The target is the cysteine-rich KTR protein, or a domain of it: MDIIPFENTWPYDKIGEDIYINECPYCGTRNILTAMKVKDLEWAKEEIKTYINMPCCHKRMHIVFADEDYLWTTEPLRRRERKA

Its site centres on Lys49, Thr50 and Tyr51, where a loop enters a strand, and extends to the N-terminal loop.

The starting binder is an antibody Fv: VH: EVQLVQSGAEVKKPGASVKVSCKASGYTFTDYALHWVRQAPGQGLEWIGYIYPISGSATYARKFQGRVTMTADTSTSTVYMELSSLRSEDTAVYYCARLVDFGDTTDDYWGQGTLVTVSS VL: DVQVTQSPSSLSASVGDRVTITCRSSQSLRTPNGLNLLSWYLHKPGKAPQLLIYEASNRASGVPDRFSGSGSGTDFTLTISSLQPEDFATYYCQQYVRNEDTFGQGTKVEIK

The two are predicted to dock like this:
Amino acid sequence: MDIIPFENTWPYDKIGEDIYINECPYCGTRNILTAMKVKDLEWAKEEIKTYINMPCCHKRMHIVFADEDYLWTTEPLRRRERKA
Amino acid sequence: EVQLVQSGAEVKKPGASVKVSCKASGYTFTDYALHWVRQAPGQGLEWIGYIYPISGSATYARKFQGRVTMTADTSTSTVYMELSSLRSEDTAVYYCARLVDFGDTTDDYWGQGTLVTVSS
Amino acid sequence: DVQVTQSPSSLSASVGDRVTITCRSSQSLRTPNGLNLLSWYLHKPGKAPQLLIYEASNRASGVPDRFSGSGSGTDFTLTISSLQPEDFATYYCQQYVRNEDTFGQGTKVEIK
Repeated sequence: MDIIPFENTWPYDKIGEDIYINECPYCGTRNILTAMKVKDLEWAKEEIKTYINMPCCHKRMHIVFADEDYLWTTEPLRRRERKA
Repeated sequence: EVQLVQSGAEVKKPGASVKVSCKASGYTFTDYALHWVRQAPGQGLEWIGYIYPISGSATYARKFQGRVTMTADTSTSTVYMELSSLRSEDTAVYYCARLVDFGDTTDDYWGQGTLVTVSS
Repeated sequence: DVQVTQSPSSLSASVGDRVTITCRSSQSLRTPNGLNLLSWYLHKPGKAPQLLIYEASNRASGVPDRFSGSGSGTDFTLTISSLQPEDFATYYCQQYVRNEDTFGQGTKVEIK
């Protein structure tokens, strides 16, 4: 699979069977236990699209791939210093 | 208004390469992937691949791996698709498109198409 | 790769007819969250394709309500409830559940 832009990535932590996000990219809430399960993460590693409904703000994070460190998303979640 | 404007028709000989351009306007160029889709005469639509302009990262259909290269120039809001080692079966209308993708859009936008003719 | 196959390859119909086109996938198009990532397109010669349906059943902006999509998993249907003169075209399904998209081979709807 070709690389998705770094701006379209977000870090996650796998702790046991649970997937955590340290900070929500949409609302800034910290220490989020997602509803994503390890099996869903493994499907994302196999390039099956999925989403996480963020429990803090109900935004959907749409995931197209995952590696050991990052979720890869359809939308940029952070900016490099660029102006439109 | 979103617009995708493609370069003009091309006539090529077998073994040559072709580079088709697609200039985007009316939206933030770097926020969306642009796809390439072709249709050969009498045939159906065929997906070639896509590129994310923000990084230049591209994904190609297996059939085109090794023969296609997609690039983006963010300063001109333009993507390019280059297809090499052309054969007669590559004769087709080539479209660039901003397709509905997982989670971010509900509408598609297509370029006008570029006829590429490969003949001896 | 995920393959999608349409049926029929062509059909003849009259204005006012109900038309049904099927799309069958070699693998499930259902995401873990229950979305079905299948689109339907209309294509006329000399024009760019036009999106009709996304996520199996959602109409794109400006698409008349005579067009409807249904199905899940591997079996999907596009229905045109009352065919209009402008609906004579070739229709394609497209899967986008993985990062490589595929189109069906097309269904040509012709005037009887």

Every structure here is a computer model, and every outcome is a prediction rather than a measurement. Numbering is sequential along each chain. Binder residues are marked VH or VL, and unmarked residues are the target's. Each round modifies the template, the best design so far, and only improvements carry forward.

Round 1. If VH F102T + VL Y96S were the only differences from the template, would binding remain the same?

Prediction: No, it would decrease. In the template, VH Phe102 in CDR-H3 rests against Lys49, Thr50, Tyr51, His62 and Thr74, while the VL Tyr96 backbone hydrogen-bonds to Lys49. The variant cannot be placed reliably, and neither replacement can be blamed alone.

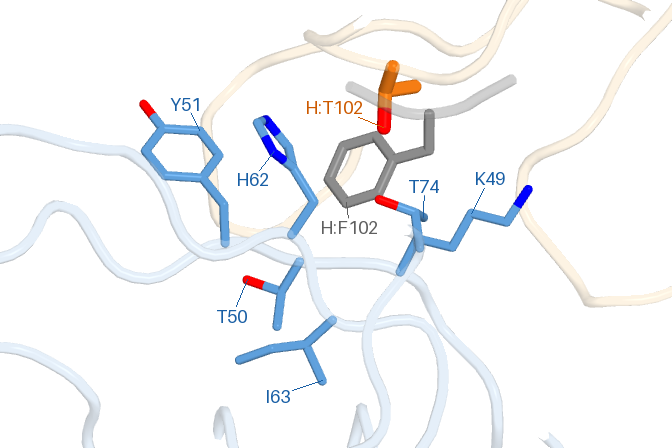
VH F102T is overlaid on the template's pose near Tyr51 and His62, with the old side chain gray, the new one orange and target residues blue. The close-ups each come from a single predicted structure, whose polar contacts are dashed; the text follows the consensus of the predictions, so the two can differ.

Round 2. For VH I54D, in which direction does binding move, if any?

Prediction: No directional change. VH Ile54 in CDR-H2 leans on Pro5, whereas aspartate finds no lasting partner, so that hydrophobic contact seems dispensable.

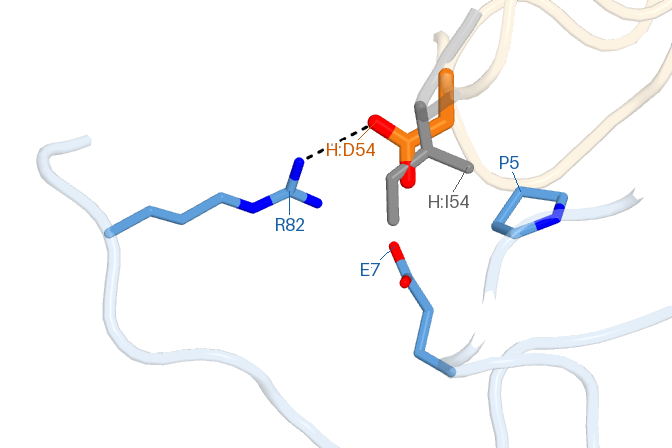
VH I54D is shown with Pro5, Glu7 and Arg82.

Round 3. Is VH F102P + VL N33D a stronger or weaker binder than the template?

Prediction: Weaker. VL Asn33 in CDR-L1 hydrogen-bonds to Thr50 and the Tyr51 backbone, and lies against Tyr51. Aspartate lacks its donor group, and proline may distort CDR-H3, but the modelled complex is too uncertain to confirm either cause.

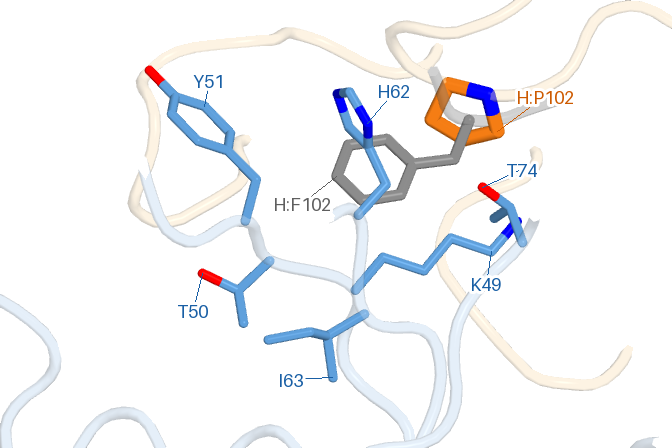
VH F102P is overlaid on the template's pose near Lys49, Tyr51 and His62.

Round 4. What does VH Y52G do to complex formation?

Prediction: It leaves it essentially unaffected. VH Tyr52 in CDR-H2 only grazes Thr74, so there is apparently little to lose when glycine makes no stable contact.

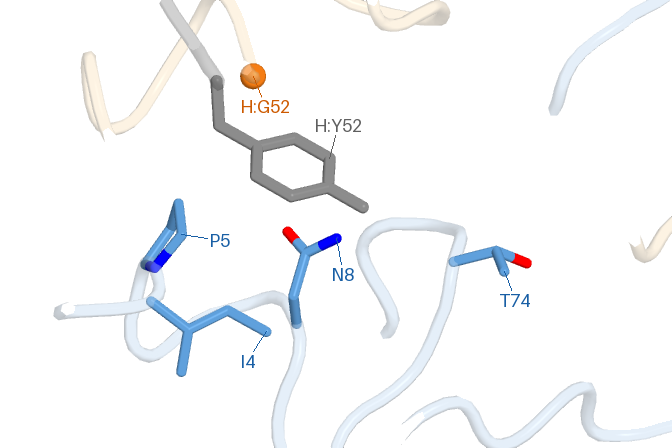
VH Y52G is shown with Ile4, Pro5, Asn8 and Thr74.

Round 5. How does VH I54H + VL N33F affect binding?

Prediction: It erodes binding. The isoleucine against Pro5 is gone, and a phenylalanine side chain cannot reproduce the hydrogen bonds of VL Asn33. Without a dependable model of the complex, the cause stays open.

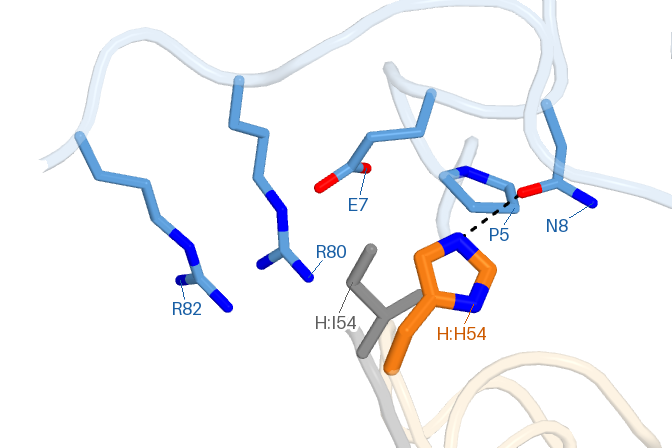
VH I54H is shown with Pro5, Glu7 and Arg82.

Round 6. With VL N33H as the only difference, would binding remain the same?

Prediction: Yes, about the same. Histidine keeps the hydrogen bonds to Thr50 and the Tyr51 backbone and still lies against Tyr51. Its ring nitrogens appear to stand in for the amide.

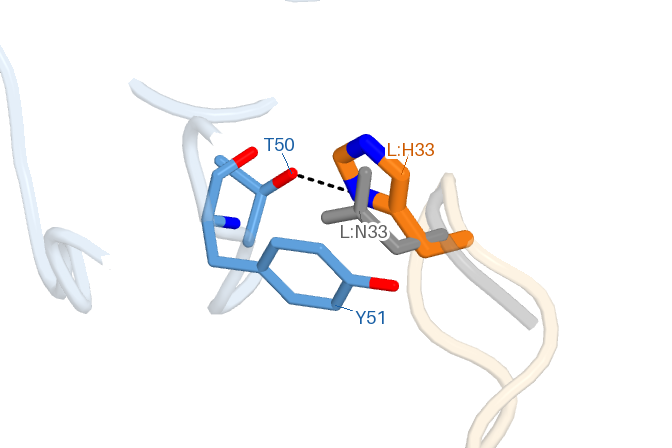
VL N33H is shown with Thr50 and Tyr51.

Round 7. For VL T31N, in which direction does binding move, if any?

Prediction: Upward, binding is expected to improve. VL Thr31 in CDR-L1 simply rests on Lys49, while asparagine hydrogen-bonds to that residue's backbone, probably helped by its longer reach. VH Ser57 also gains contact with Pro5. This variant becomes the template.

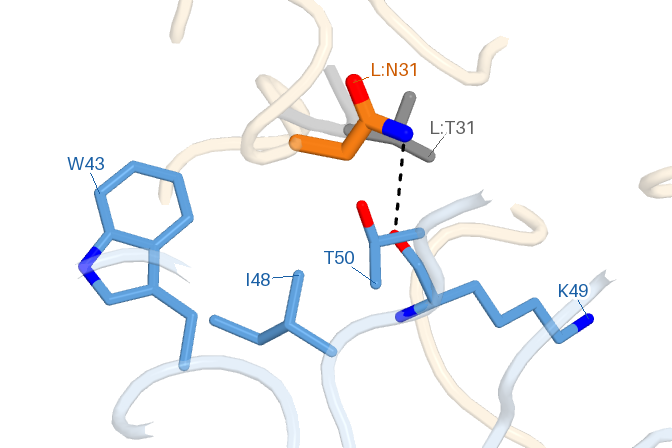
VL T31N is shown with Trp43, Ile48, Lys49 and Thr50.

Round 8. Is VL N31E + VL N33L a stronger or weaker binder than the template?

Prediction: Much weaker. The two asparagines hydrogen-bond along Lys49 to Tyr51, and neither new side chain can normally donate such a bond. That is a plausible cause, though no trustworthy binding geometry emerges.

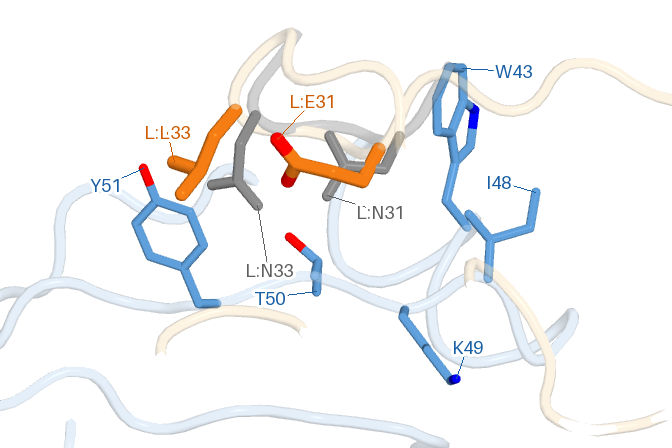
VL N31E + VL N33L is overlaid on the template's pose near Lys49, Thr50 and Tyr51.

Round 9. What does VH A58I do to complex formation?

Prediction: Complex formation is favoured. VH Ala58 in CDR-H2 has no consistent contact. Isoleucine nestles against Ile3 and pairs backbone to backbone with Asp2 and Ile3, perhaps because its branched side chain suits an extended conformation. VH Ser55 and VH Ser57 gain hydrogen bonds to Asn8, as does the VH Tyr60 backbone to Asp2, while VH Ser57 leaves Pro5. This variant becomes the template.

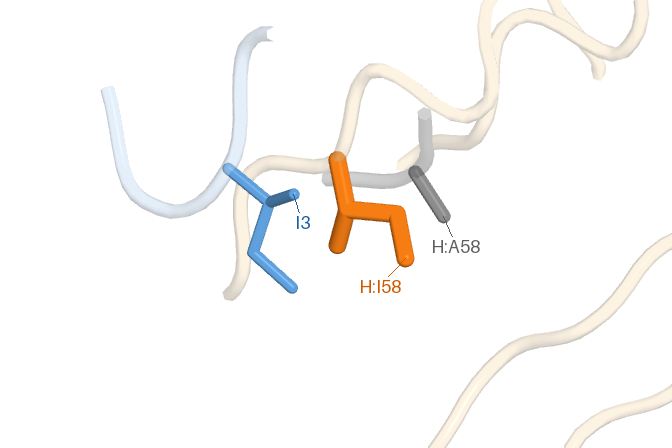
VH A58I is shown with Ile3.

Round 10. Briefly, how does VH I54W + VL N99V affect binding?

Prediction: It leaves binding about as is. VH Ile54 now sits on Pro76, and tryptophan extends that contact to Arg80 and Arg82. In CDR-L3, valine keeps the contact of VL Asn99 with Met1 but trades a hydrogen bond to the Val64 backbone for packing. The effects may cancel, or both may be small.

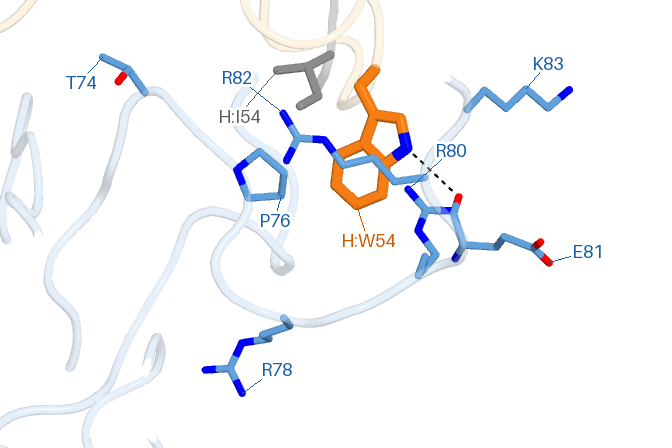
VH I54W is shown with Pro76, Arg80 and Arg82.

Round 11. With VH F102E as the only difference, would binding remain the same?

Prediction: Yes, roughly. Glutamate loses the ring's contact with Tyr51 but still touches Lys49, Thr50 and His62, adding a hydrogen bond to His62. VH Asp101 gains packing against Lys49, and VL Asn99 leaves Met1. An aromatic ring seems optional here.

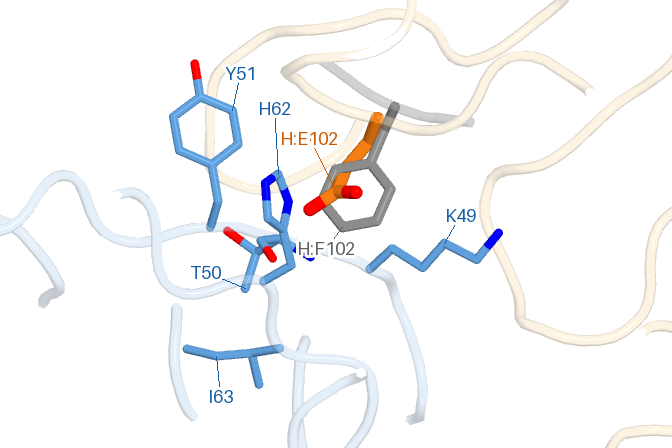
VH F102E is shown with Lys49, Thr50, Tyr51 and His62.

Round 12. For VL N31F + VL V97K, in which direction does binding move, if any?

Prediction: Downward, binding is expected to deteriorate sharply. Phenylalanine cannot supply the side-chain hydrogen bond of VL Asn31. Lysine brings charge to where VL Val97 meets hydrophobic Ile48 and pairs with the Lys49 backbone. Either could matter, but the variant's placement is unresolved.

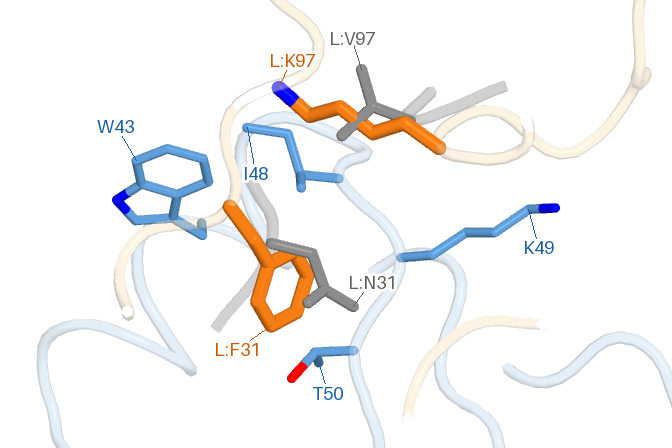
VL N31F + VL V97K is shown with Trp43, Ile48 and Lys49.

Round 13. Is VH I58F a stronger or weaker binder than the template?

Prediction: Neither, it is about on par. Phenylalanine retains the packing and backbone pairing with Ile3, but rests on Asp2 instead of hydrogen-bonding to it. VH Ser57 loses its bond to Asn8, possibly offset by a new salt bridge from VL Asp101 to Lys49.

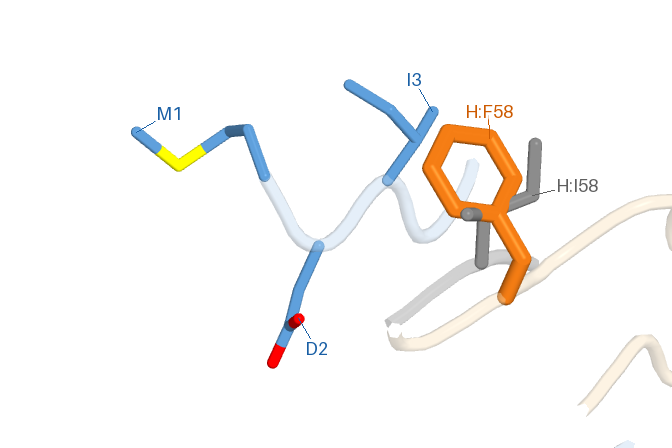
VH I58F is shown with Met1, Asp2 and Ile3.

Round 14. What does VL N99D do to complex formation?

Prediction: It leaves it largely unaffected. VL Asn99 touches Met1 and hydrogen-bonds to the Val64 backbone, whereas aspartate only brushes these residues, Glu47 and Lys49. The VH Phe102 backbone gains a hydrogen bond to His62, and VH Asp101 loses its salt bridge with Lys49. The contacts do not clearly explain this tolerance.

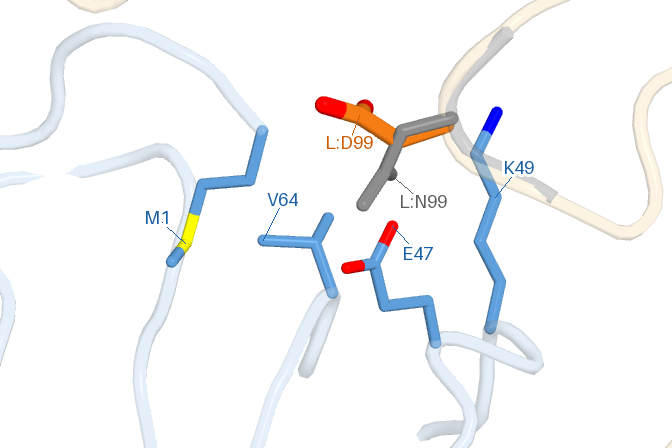
VL N99D is shown with Met1, Glu47, Lys49 and Val64.

Round 15. In short, how does VL Y96S affect binding?

Prediction: It leaves binding much as is. This CDR-L3 position holds Lys49 through its backbone, as serine also does. Again the VH Phe102 backbone bonds to His62 and the VH Asp101 salt bridge breaks. This hints that VH F102T drives the loss in round 1, although the template differs.

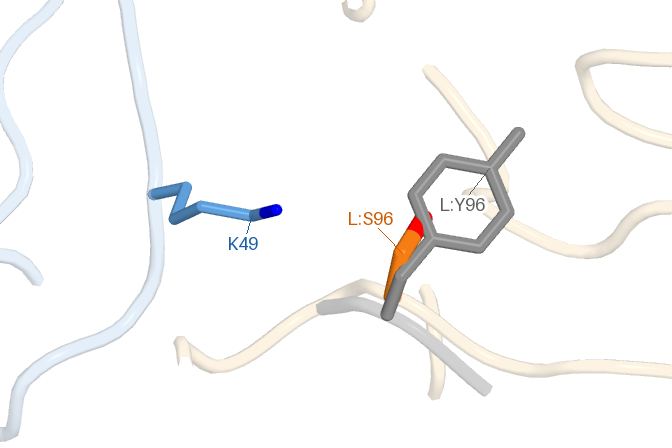
VL Y96S is shown with Lys49.

Round 16. If VH I54D + VH S57L were the only differences, would binding remain the same?

Prediction: No, it would increase. VH Asp54 keeps the Pro76 contact and adds a salt bridge and a backbone hydrogen bond to Arg79. VH Leu57 exchanges serine's bond to Asn8 for packing against Met1, Ile4 and Thr74. VH Thr59 also settles against Met1, and VH Tyr60 and VH Gln65 against Asp2. Charge pairing and hydrophobic burial may both help, though VH I54D alone is neutral on the round 2 template. Both replacements join the template.

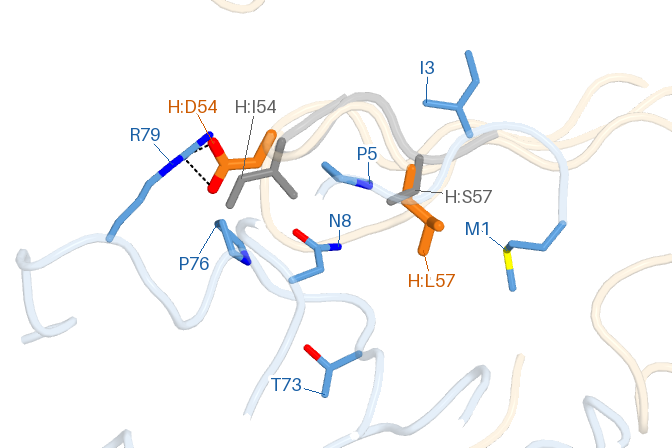
VH I54D + VH S57L is shown with Met1, Asn8, Pro76 and Arg79.

Round 17. For VH D104H + VL N33A, in which direction does binding move, if any?

Prediction: Downward, binding is expected to deteriorate greatly. Histidine forfeits the salt bridge from VH Asp104 in CDR-H3 to Arg60, and the VH Gly103 backbone also releases Arg60. Alanine still touches Tyr51 but loses the hydrogen bonds of VL Asn33. Packing of VH Leu57 on Thr74 and VH Gln65 on Asp2 disappears too. New bonds to Lys49 from VL Arg98 and VL Asp101 apparently cannot compensate. Each replacement's share is unknown.

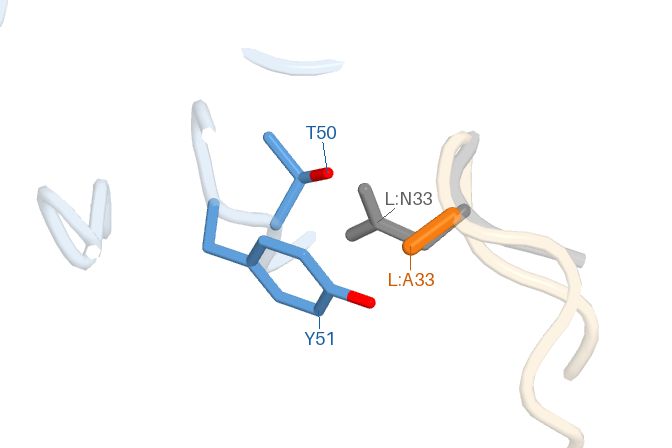
VL N33A is shown with Thr50 and Tyr51.

Which design ranks highest overall?

The round 16 variant, carrying VH I54D + VH S57L + VH A58I + VL T31N, is predicted to bind far better than the start: VH: EVQLVQSGAEVKKPGASVKVSCKASGYTFTDYALHWVRQAPGQGLEWIGYIYPDSGLITYARKFQGRVTMTADTSTSTVYMELSSLRSEDTAVYYCARLVDFGDTTDDYWGQGTLVTVSS VL: DVQVTQSPSSLSASVGDRVTITCRSSQSLRNPNGLNLLSWYLHKPGKAPQLLIYEASNRASGVPDRFSGSGSGTDFTLTISSLQPEDFATYYCQQYVRNEDTFGQGTKVEIK

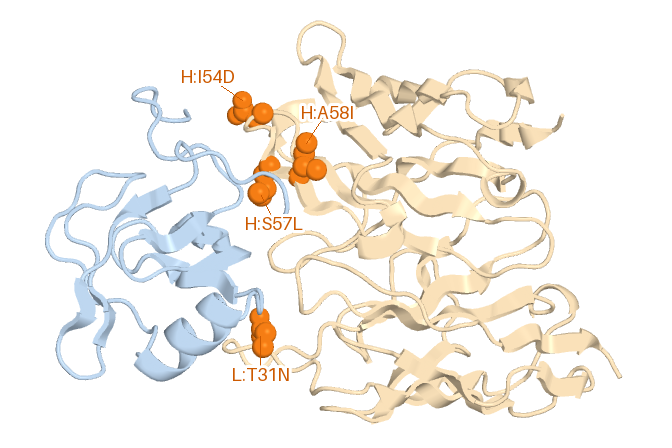
The final complex shows the target in pale blue and the binder in pale orange, with side chains that differ from the start as orange spheres.

What does this target want from a binder?

Along Lys49 to Tyr51, the predictions favour hydrogen-bond donors: asparagine at VL 31, and asparagine or histidine at VL 33. At the target's N-terminus they favour hydrophobic bulk, with isoleucine or phenylalanine at VH 58, and leucine at VH 57 together with an aspartate at VH 54 facing Arg79. In the best model, VH Asp101 and VH Asp104 likewise pair with Lys49 and Arg60, while VL 96 and VL 97 hold Lys49 through their backbones.

VH 52, VL 96 and VL 99 tolerate the replacements tried, and VH 102 accepts phenylalanine or glutamate. The predictions disfavour removing the donors at VL 31 or VL 33, and placing threonine or proline at VH 102, lysine at VL 97 or histidine at VH 104. All these cautions come from paired replacements, so none is established alone.